Q: The target is a high-potential iron-sulfur protein from Betaproteobacteria, or possibly one domain of it, and the binder is a 63-residue minibinder.

Target sequence: MTSRREFIQIVPLAGAALFTGRSAMAAPVDEKDPQAVALGYVADAAKADKAKYKQFVAGSHCGNCALFQGKPTDATGNCPLFAGKQVNNKGWCSAWAKKA

Starting binder: SSAKKKFKKVVKEAEKVVKKASKEARKRFRREARIMEKIVEKNPDLQKIMETAVRRLAAQMAG

Here is the predicted structure of the unmutated complex.
């Protein structure tokens, strides 16, 4: 069942942070971050505010965006609009652009 | 066109920062910035948000 190998005696909110400066994955974009709010970023394109963002294109998401820096099948990847953070492949934002 | 022109000025300034870091970083920056320029052209309302993004990208690539 649940393993003790996680060493969470002191369930420090900083468990992952204790490995900072190593090859830790970049943090995911928080939908409440000011940059994310400004771009209308959602982690799931189904949740996009289509009333506000009339430019929304059916089927568009980060994974098929021109700015997505991961493989099309990666669950998350870098996006230059959120430098230092990961966007969700299935996510979406108002700056979405079709790949050439 | 005014939004794209203003954005391009910010890209040019940010490129100076990246260029000092390395030739490879500059090339990657220009590729991403070119895509961002097209987005601003189609979505002028995104100009200011995109300017913030390109400055942060340049700082990350330069650091």
């Amino acid at each position: 069942m649940t393993s003790r190998r996680e060493f969470i005696q002191i369930v420090p909110l900083a468990g992952a942070a204790l490995f900072t400066g190593r090859s830790a994955m970049a943090a995911p974009v928080d939908e409440k971050d000011p940059q994310a709010v400004a771009l209308g970023y959602v982690a799931d394109a189904a949740k996009a505010d289509k009333a506000k963002y009339k430019q929304f294109v059916a089927g568009s998401h980060c994974g098929n965006c021109a700015l997505f820096q991961g493989k099309p099948t990666d669950a998350t990847g870098n996006c230059p609009l959120f430098a230092g953070k990961q966007v969700n492949n299935k996510g979406w934002c108002s700056a979405w652009a079709k790949k050439a | 066109s005014s939004a794209k022109k203003k954005f391009k000025k910010v890209v040019k300034e940010a490129e100076k920062v990246v260029k000092k870091a390395s030739k490879e970083a500059r090339k990657r920056f220009r590729r991403e910035a070119r895509i961002m320029e097209k987005i601003v052209e189609k979505n002028p309302d995104l100009q200011k948000i995109m300017e913030t993004a390109v400055r942060r990208l340049a700082a990350q690539m330069a650091g």

Where do they meet?

A: The site is mostly loops, where the target presents Ala66, Leu67, Pro80, Leu81, Ala83, Ala95 and Ala97 along with the polar Gln55 and Gln69. A target helix adds Gln35, Ala38 and Leu39. The binder faces this with its second and third helices. Every structure and binding outcome here comes from computation, not measurement.

Q: Each round is compared with the baseline, the best design so far. What do the binder mutations I39V and L46A do?

A: They are predicted to be neutral, and the baseline stays. In helix 2, Val39 keeps the target's Ala95 but gives up Leu67 and Ala97. In helix 3, Ala46 loses Ala95 and only grazes the target's Leu39. The binder shifts: its Glu32 loses a hydrogen bond to the target's Gln69, while its Asn43 gains one to the target's Ala38 backbone. Losses and gains may cancel.

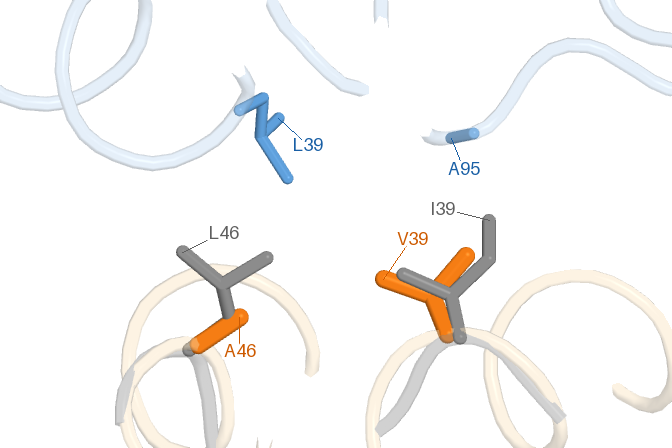
I39V and L46A near the target's Leu39 and Ala95, with the old binder laid onto the new pose, old side chains in gray, new ones in orange and target residues in blue. The close-ups each come from a single predicted structure, whose polar contacts are dashed; only those that persist from model to model count as bonds in the text.

Q: What about I39L with Q60H?

A: Predicted affinity is lower. The binder's Ile39 rests against the target's Leu67, Ala95 and Ala97, whereas leucine, the same size but branched farther out, hardly reaches them. His60, in helix 3, keeps the target's Ala83 and adds Gly84. The looser fit at 39 is the likelier cause.

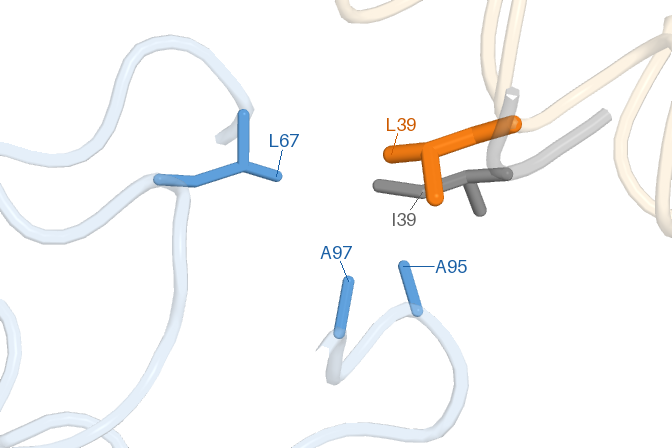
I39L beside the target's Leu67, Ala95 and Ala97.

Q: And N43F with L46F?

A: The predicted effect is strongly negative, and the binder can no longer be placed reliably. In the baseline, its loop residue Asn43 brushes the target's Gln55, and its Leu46 lies against the target's Ala95. A rigid ring may not fit at 46, though the two mutations can't be separated.

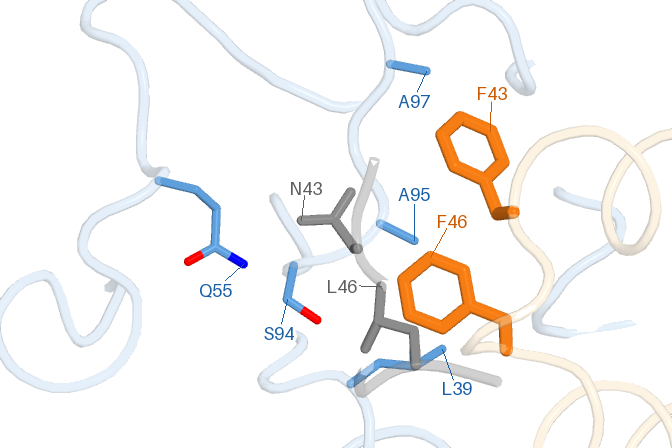
L46F and N43F among the target's Leu39, Gln55, Ser94, Ala95 and Ala97.

Q: How do M36I, L46Y and Q60N fare?

A: They are expected to reduce affinity sharply, with no trustworthy pose to inspect. The binder's flexible Met36, in helix 2, covers the target's Pro80 and Leu81, and a branched isoleucine may not mold to them. Asparagine shortens the binder's reach toward the target's Ala83. Position 46 again carries a ring, which adds to the suspicion of crowding.

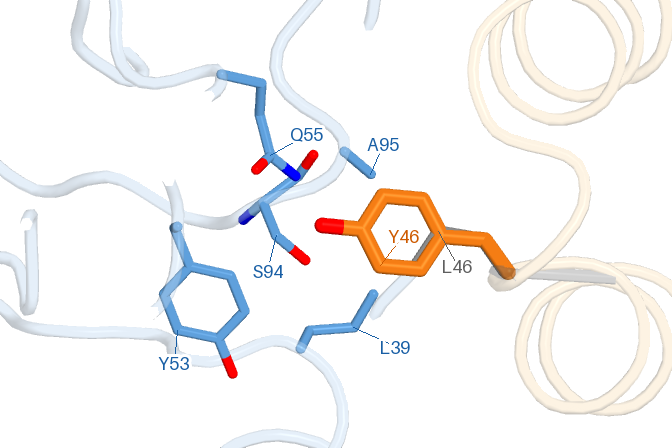
L46Y laid onto the earlier pose, with the target's Leu39, Tyr53, Gln55, Ser94 and Ala95.

Q: What happens with I49L and T52H, both in helix 3?

A: The pair is predicted to be deleterious. Leu49 meets the target's Ala38 and Leu39 just as isoleucine does, and His52, like threonine, only skims the target's Gln35. The contacts don't explain the drop.

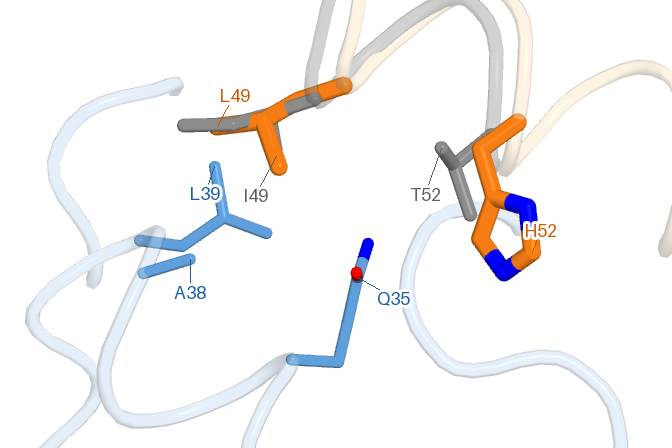
I49L and T52H by the target's Gln35, Ala38 and Leu39.

Q: What of M36Y, M50Y and A53H?

A: They are predicted to destabilize the complex severely, leaving its arrangement uncertain. The binder's Met36, Met50 and Ala53 all converge on the target's Leu81. Replacing two pliable chains and a methyl group with rings that bear polar atoms probably overfills that greasy space.

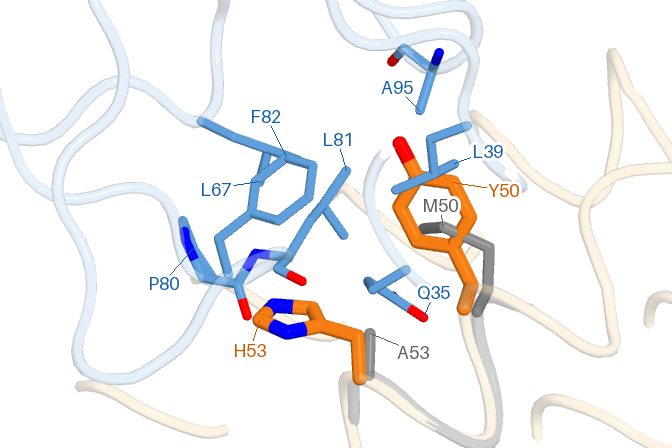
A53H and M50Y laid onto the earlier pose, with target residues including Leu67, Pro80, Leu81 and Phe82.

Q: And I35V with I39Q?

A: Predicted affinity is far lower, and no dependable pose emerges. The two binder isoleucines cover the target's Ala66, Leu67, Ala95 and Ala97 from helix 2. Valine trims that cover, and glutamine brings an amide to a nonpolar patch, where it may lack hydrogen-bond partners.

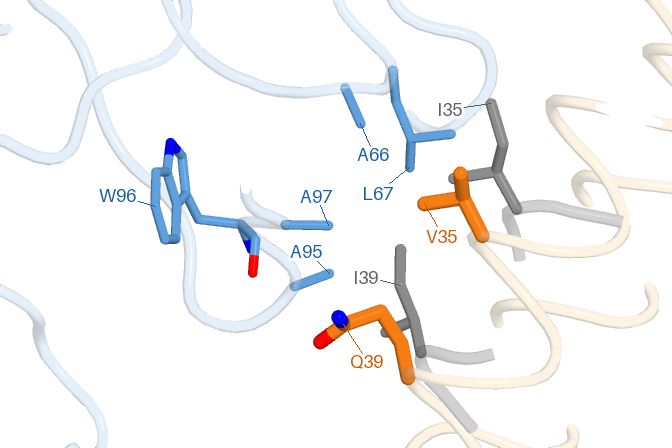
I39Q and I35V with the target's Ala66, Leu67, Ala95, Trp96 and Ala97.

Q: What do E32D, N43Y and Q60E do?

A: They are predicted to stabilize the complex, and all three enter the baseline. In helix 2, the shorter Asp32 keeps both the hydrogen bond to the target's Gln69 and the contact with Pro80. Tyr43 lies against the target's Gln55, which asparagine only brushes, and Glu60 reaches the target's Gly84 as well as Ala83. The binder's Ile39 loses the target's Leu67. Broader contact at the edges may account for the gain, but no mutation is isolated.

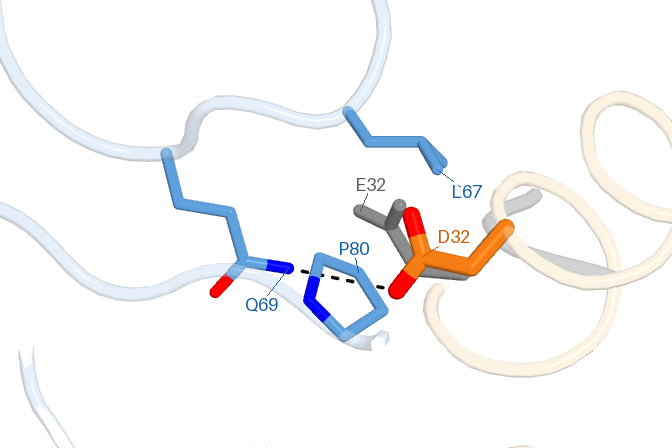
E32D beside the target's Leu67, Gln69 and Pro80.

Q: How about D32W with I39W?

A: The predicted effect is negative. The binder adopts a different pose, in which Trp32 leaves the target's Gln69 and Pro80 for Gln35, Leu39 and a hydrogen bond to the Leu81 backbone. Trp39 moves from the target's Ala95 and Ala97 to Leu67 and Pro80. Such large rings seem incompatible with the earlier arrangement.

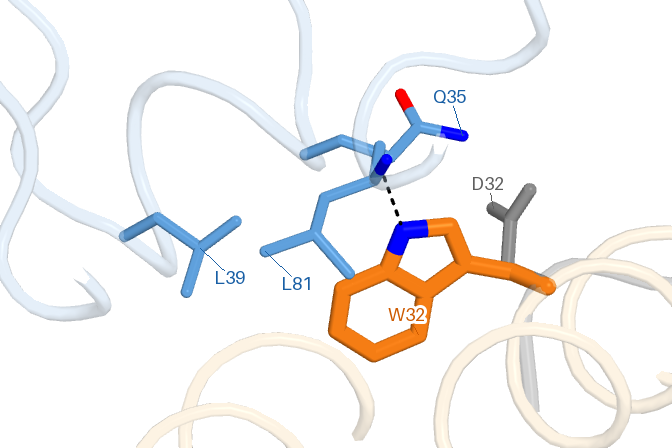
D32W with the target's Gln35, Leu39 and Leu81, the old binder laid onto the new pose.

Q: And I39V with I49V?

A: This pair is expected to enhance affinity, and both valines are carried forward. Val39 keeps the target's Ala95 and lets go of Ala97. Val49 still meets the target's Ala38 and Leu39, and its backbone now hydrogen-bonds to the target's Gln35. Smaller side chains with the same beta-branching may let the helices settle more comfortably.

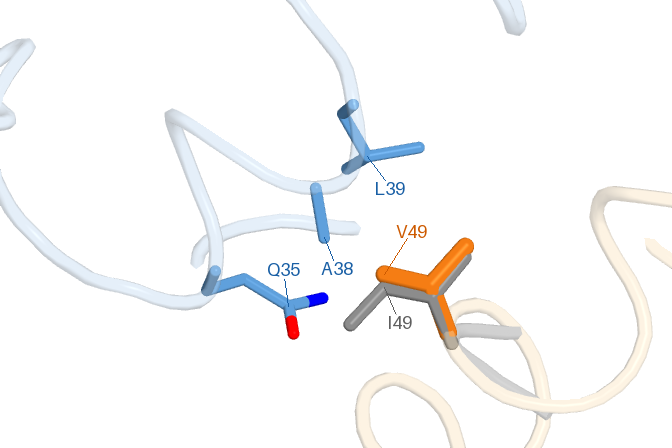
I49V by the target's Gln35, Ala38 and Leu39.

Q: What comes of V39F, V49T and M50F?

A: They are predicted to be highly deleterious. The binder sits differently, with Phe39 leaving the target's Ala95 for Leu67, Gln69 and Pro80. Phe50 spreads from the target's Leu81 onto Leu67 and Pro80, and Thr49 abandons the target helix for Leu81. As with tryptophan, a ring at 39 accompanies a changed pose, suggesting too little room there.

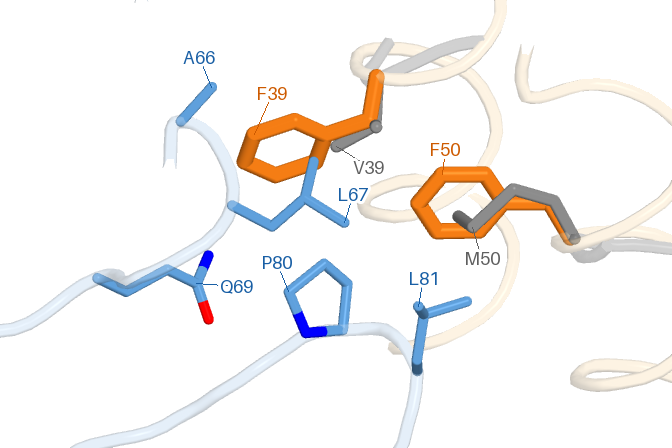
V39F and M50F with the target's Ala66, Leu67, Gln69, Pro80 and Leu81, the old binder laid onto the new pose.

Q: What about D32T, I35K and Y43D?

A: Predicted affinity falls steeply, and the binder's placement becomes unclear. Threonine removes the carboxylate that bonds to the target's Gln69, and aspartate removes the ring beside the target's Gln55. Lysine puts a charge where the binder's Ile35 covers the target's nonpolar Ala66 and Leu67. Any of these could contribute.

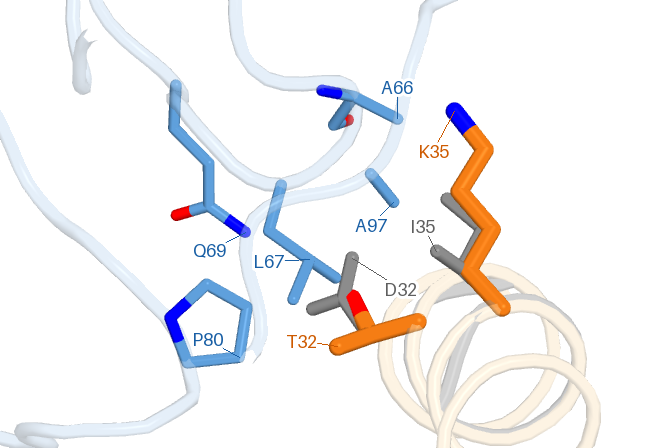
D32T and I35K laid onto the earlier pose, with the target's Ala66, Leu67, Gln69, Pro80 and Ala97.

Q: And V49I with A53G?

A: They are predicted to destabilize the complex. Ile49 keeps valine's contacts, including the backbone hydrogen bond, and the binder's Leu46 gains the target's Ser94. Gly53, however, lacks the methyl group that rests on the target's Leu81. Glycine also tends to loosen helices, so it is a plausible cause, though the return to isoleucine may matter too.

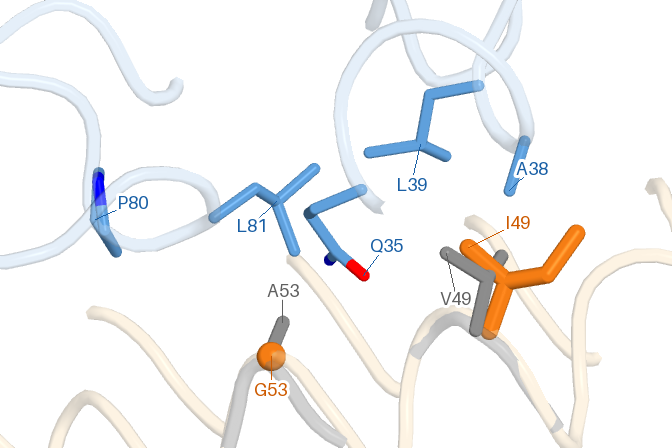
V49I and A53G with the target's Gln35, Ala38, Leu39, Pro80 and Leu81.

Q: How do Y43S, L57M and E60A fare?

A: The set is expected to reduce affinity. Ser43 scarcely reaches the target's Gln55, and Ala60 scarcely reaches Ala83. In helix 3, Met57 keeps the target's Pro80 but loses leucine's contact with Ala83. The pose shifts, bringing the binder's Leu46 and Met50 to the target's Ser94 and Ala95, respectively, which apparently doesn't make up for the thinner edges.

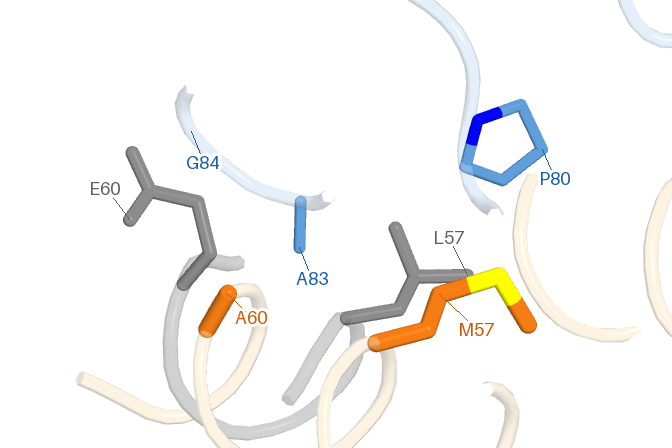
L57M and E60A by the target's Pro80, Ala83 and Gly84.

Q: What do V49N and A53G do?

A: The predicted effect is large and negative. Asn49 hydrogen-bonds to the target's Gln35 but gives up Ala38 and Leu39, while Gly53 loses the target's Leu81. The binder slides, its Tyr43 gaining a hydrogen bond to the target's Ser94 and its Val39 losing the target's Ala95. Since A53G costs less alongside Ile49, position 49 seems to need nonpolar contact more than a side-chain hydrogen bond.

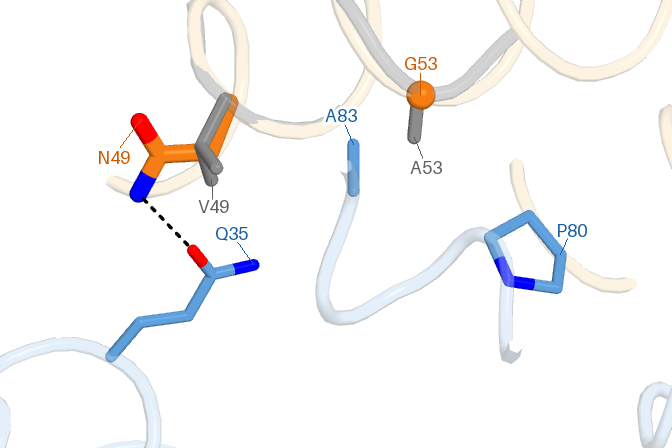
V49N and A53G with the target's Gln35, Pro80 and Ala83, the old binder laid onto the new pose.

Q: And M36R, M50Y and A53M?

A: They are predicted to be severely deleterious, and the modelled pose is unreliable. The baseline's Met36, Met50 and Ala53 surround the target's Leu81, with Met36 also meeting Leu67. Adding a charge, a ring and a longer chain probably crowds this cluster and buries polar groups.

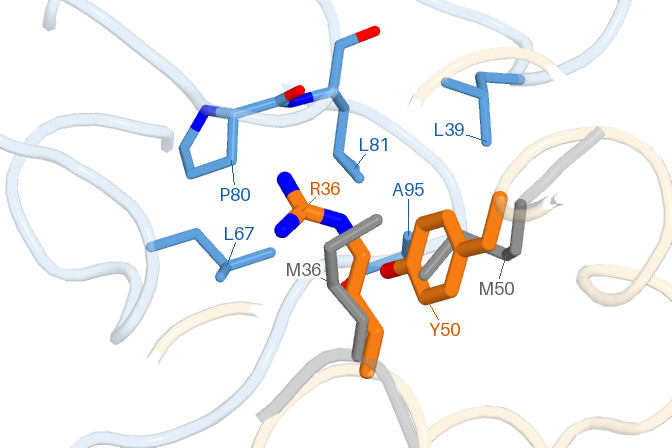
M50Y and M36R laid onto the earlier pose, with the target's Leu39, Leu67, Pro80, Leu81 and Ala95.

Q: What about M36F with Y43F?

A: Predicted affinity is lower. Phe36 keeps the target's Leu67 and Leu81 and adds Pro80, while Phe43 still lies against the target's Gln55. The contacts give no reason for the decline, though methionine's flexibility or tyrosine's hydroxyl could matter.

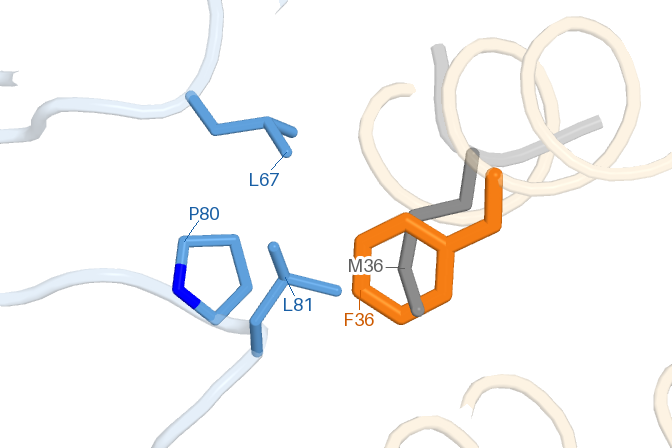
M36F beside the target's Leu67, Pro80 and Leu81.

Q: And K38E with L57Y?

A: The pair is predicted to be beneficial and joins the baseline. Tyr57 keeps leucine's contacts with the target's Pro80 and Ala83 and adds a hydrogen bond to Gln69, which the binder's Asp32 also engages. Binder position 38, in helix 2, makes no lasting target contact as lysine or glutamate. Tyrosine is the more evident explanation, but the charge reversal may contribute.

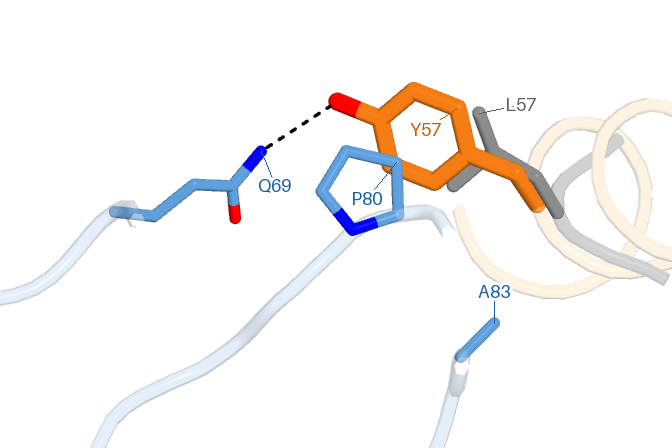
L57Y with the target's Gln69, Pro80 and Ala83.

Q: Which design is best overall?

A: The one carrying E32D, K38E, I39V, N43Y, I49V, L57Y and Q60E. Its predicted affinity is far higher than the starting binder's, and its interface is modelled with confidence.

Final binder: SSAKKKFKKVVKEAEKVVKKASKEARKRFRRDARIMEEVVEKYPDLQKVMETAVRRYAAEMAG

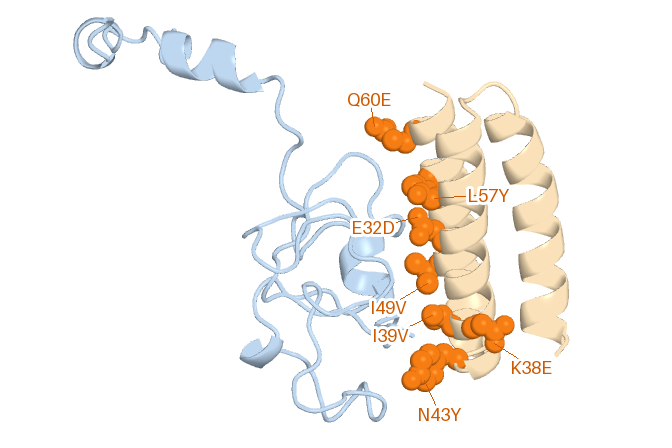
The whole final complex, with the target in pale blue, the binder in pale orange and side chains that differ from the start as orange spheres.

Q: What does this target want from a binder?

A: The predictions favor a nonpolar center of modestly sized side chains. The binder's Met36, Met50 and Ala53 surround the target's Leu81, its Ile35 covers the target's Ala66 and Leu67, and its Val39 and Leu46 meet the target's Ala95. Binder Val49 suits the target's Ala38 and Leu39.

At the edges, they favor polar groups and tyrosines: binder Asp32 and Tyr57 hydrogen-bonding to the target's Gln69, binder Tyr43 against the target's Gln55, and binder Glu60 by the target's Ala83.

They disfavor rings at binder positions 36, 39, 46 and 50, polar or charged side chains in the center, and either glycine or bulk at 53. Because every mutation comes with others, these preferences are inferred from combinations.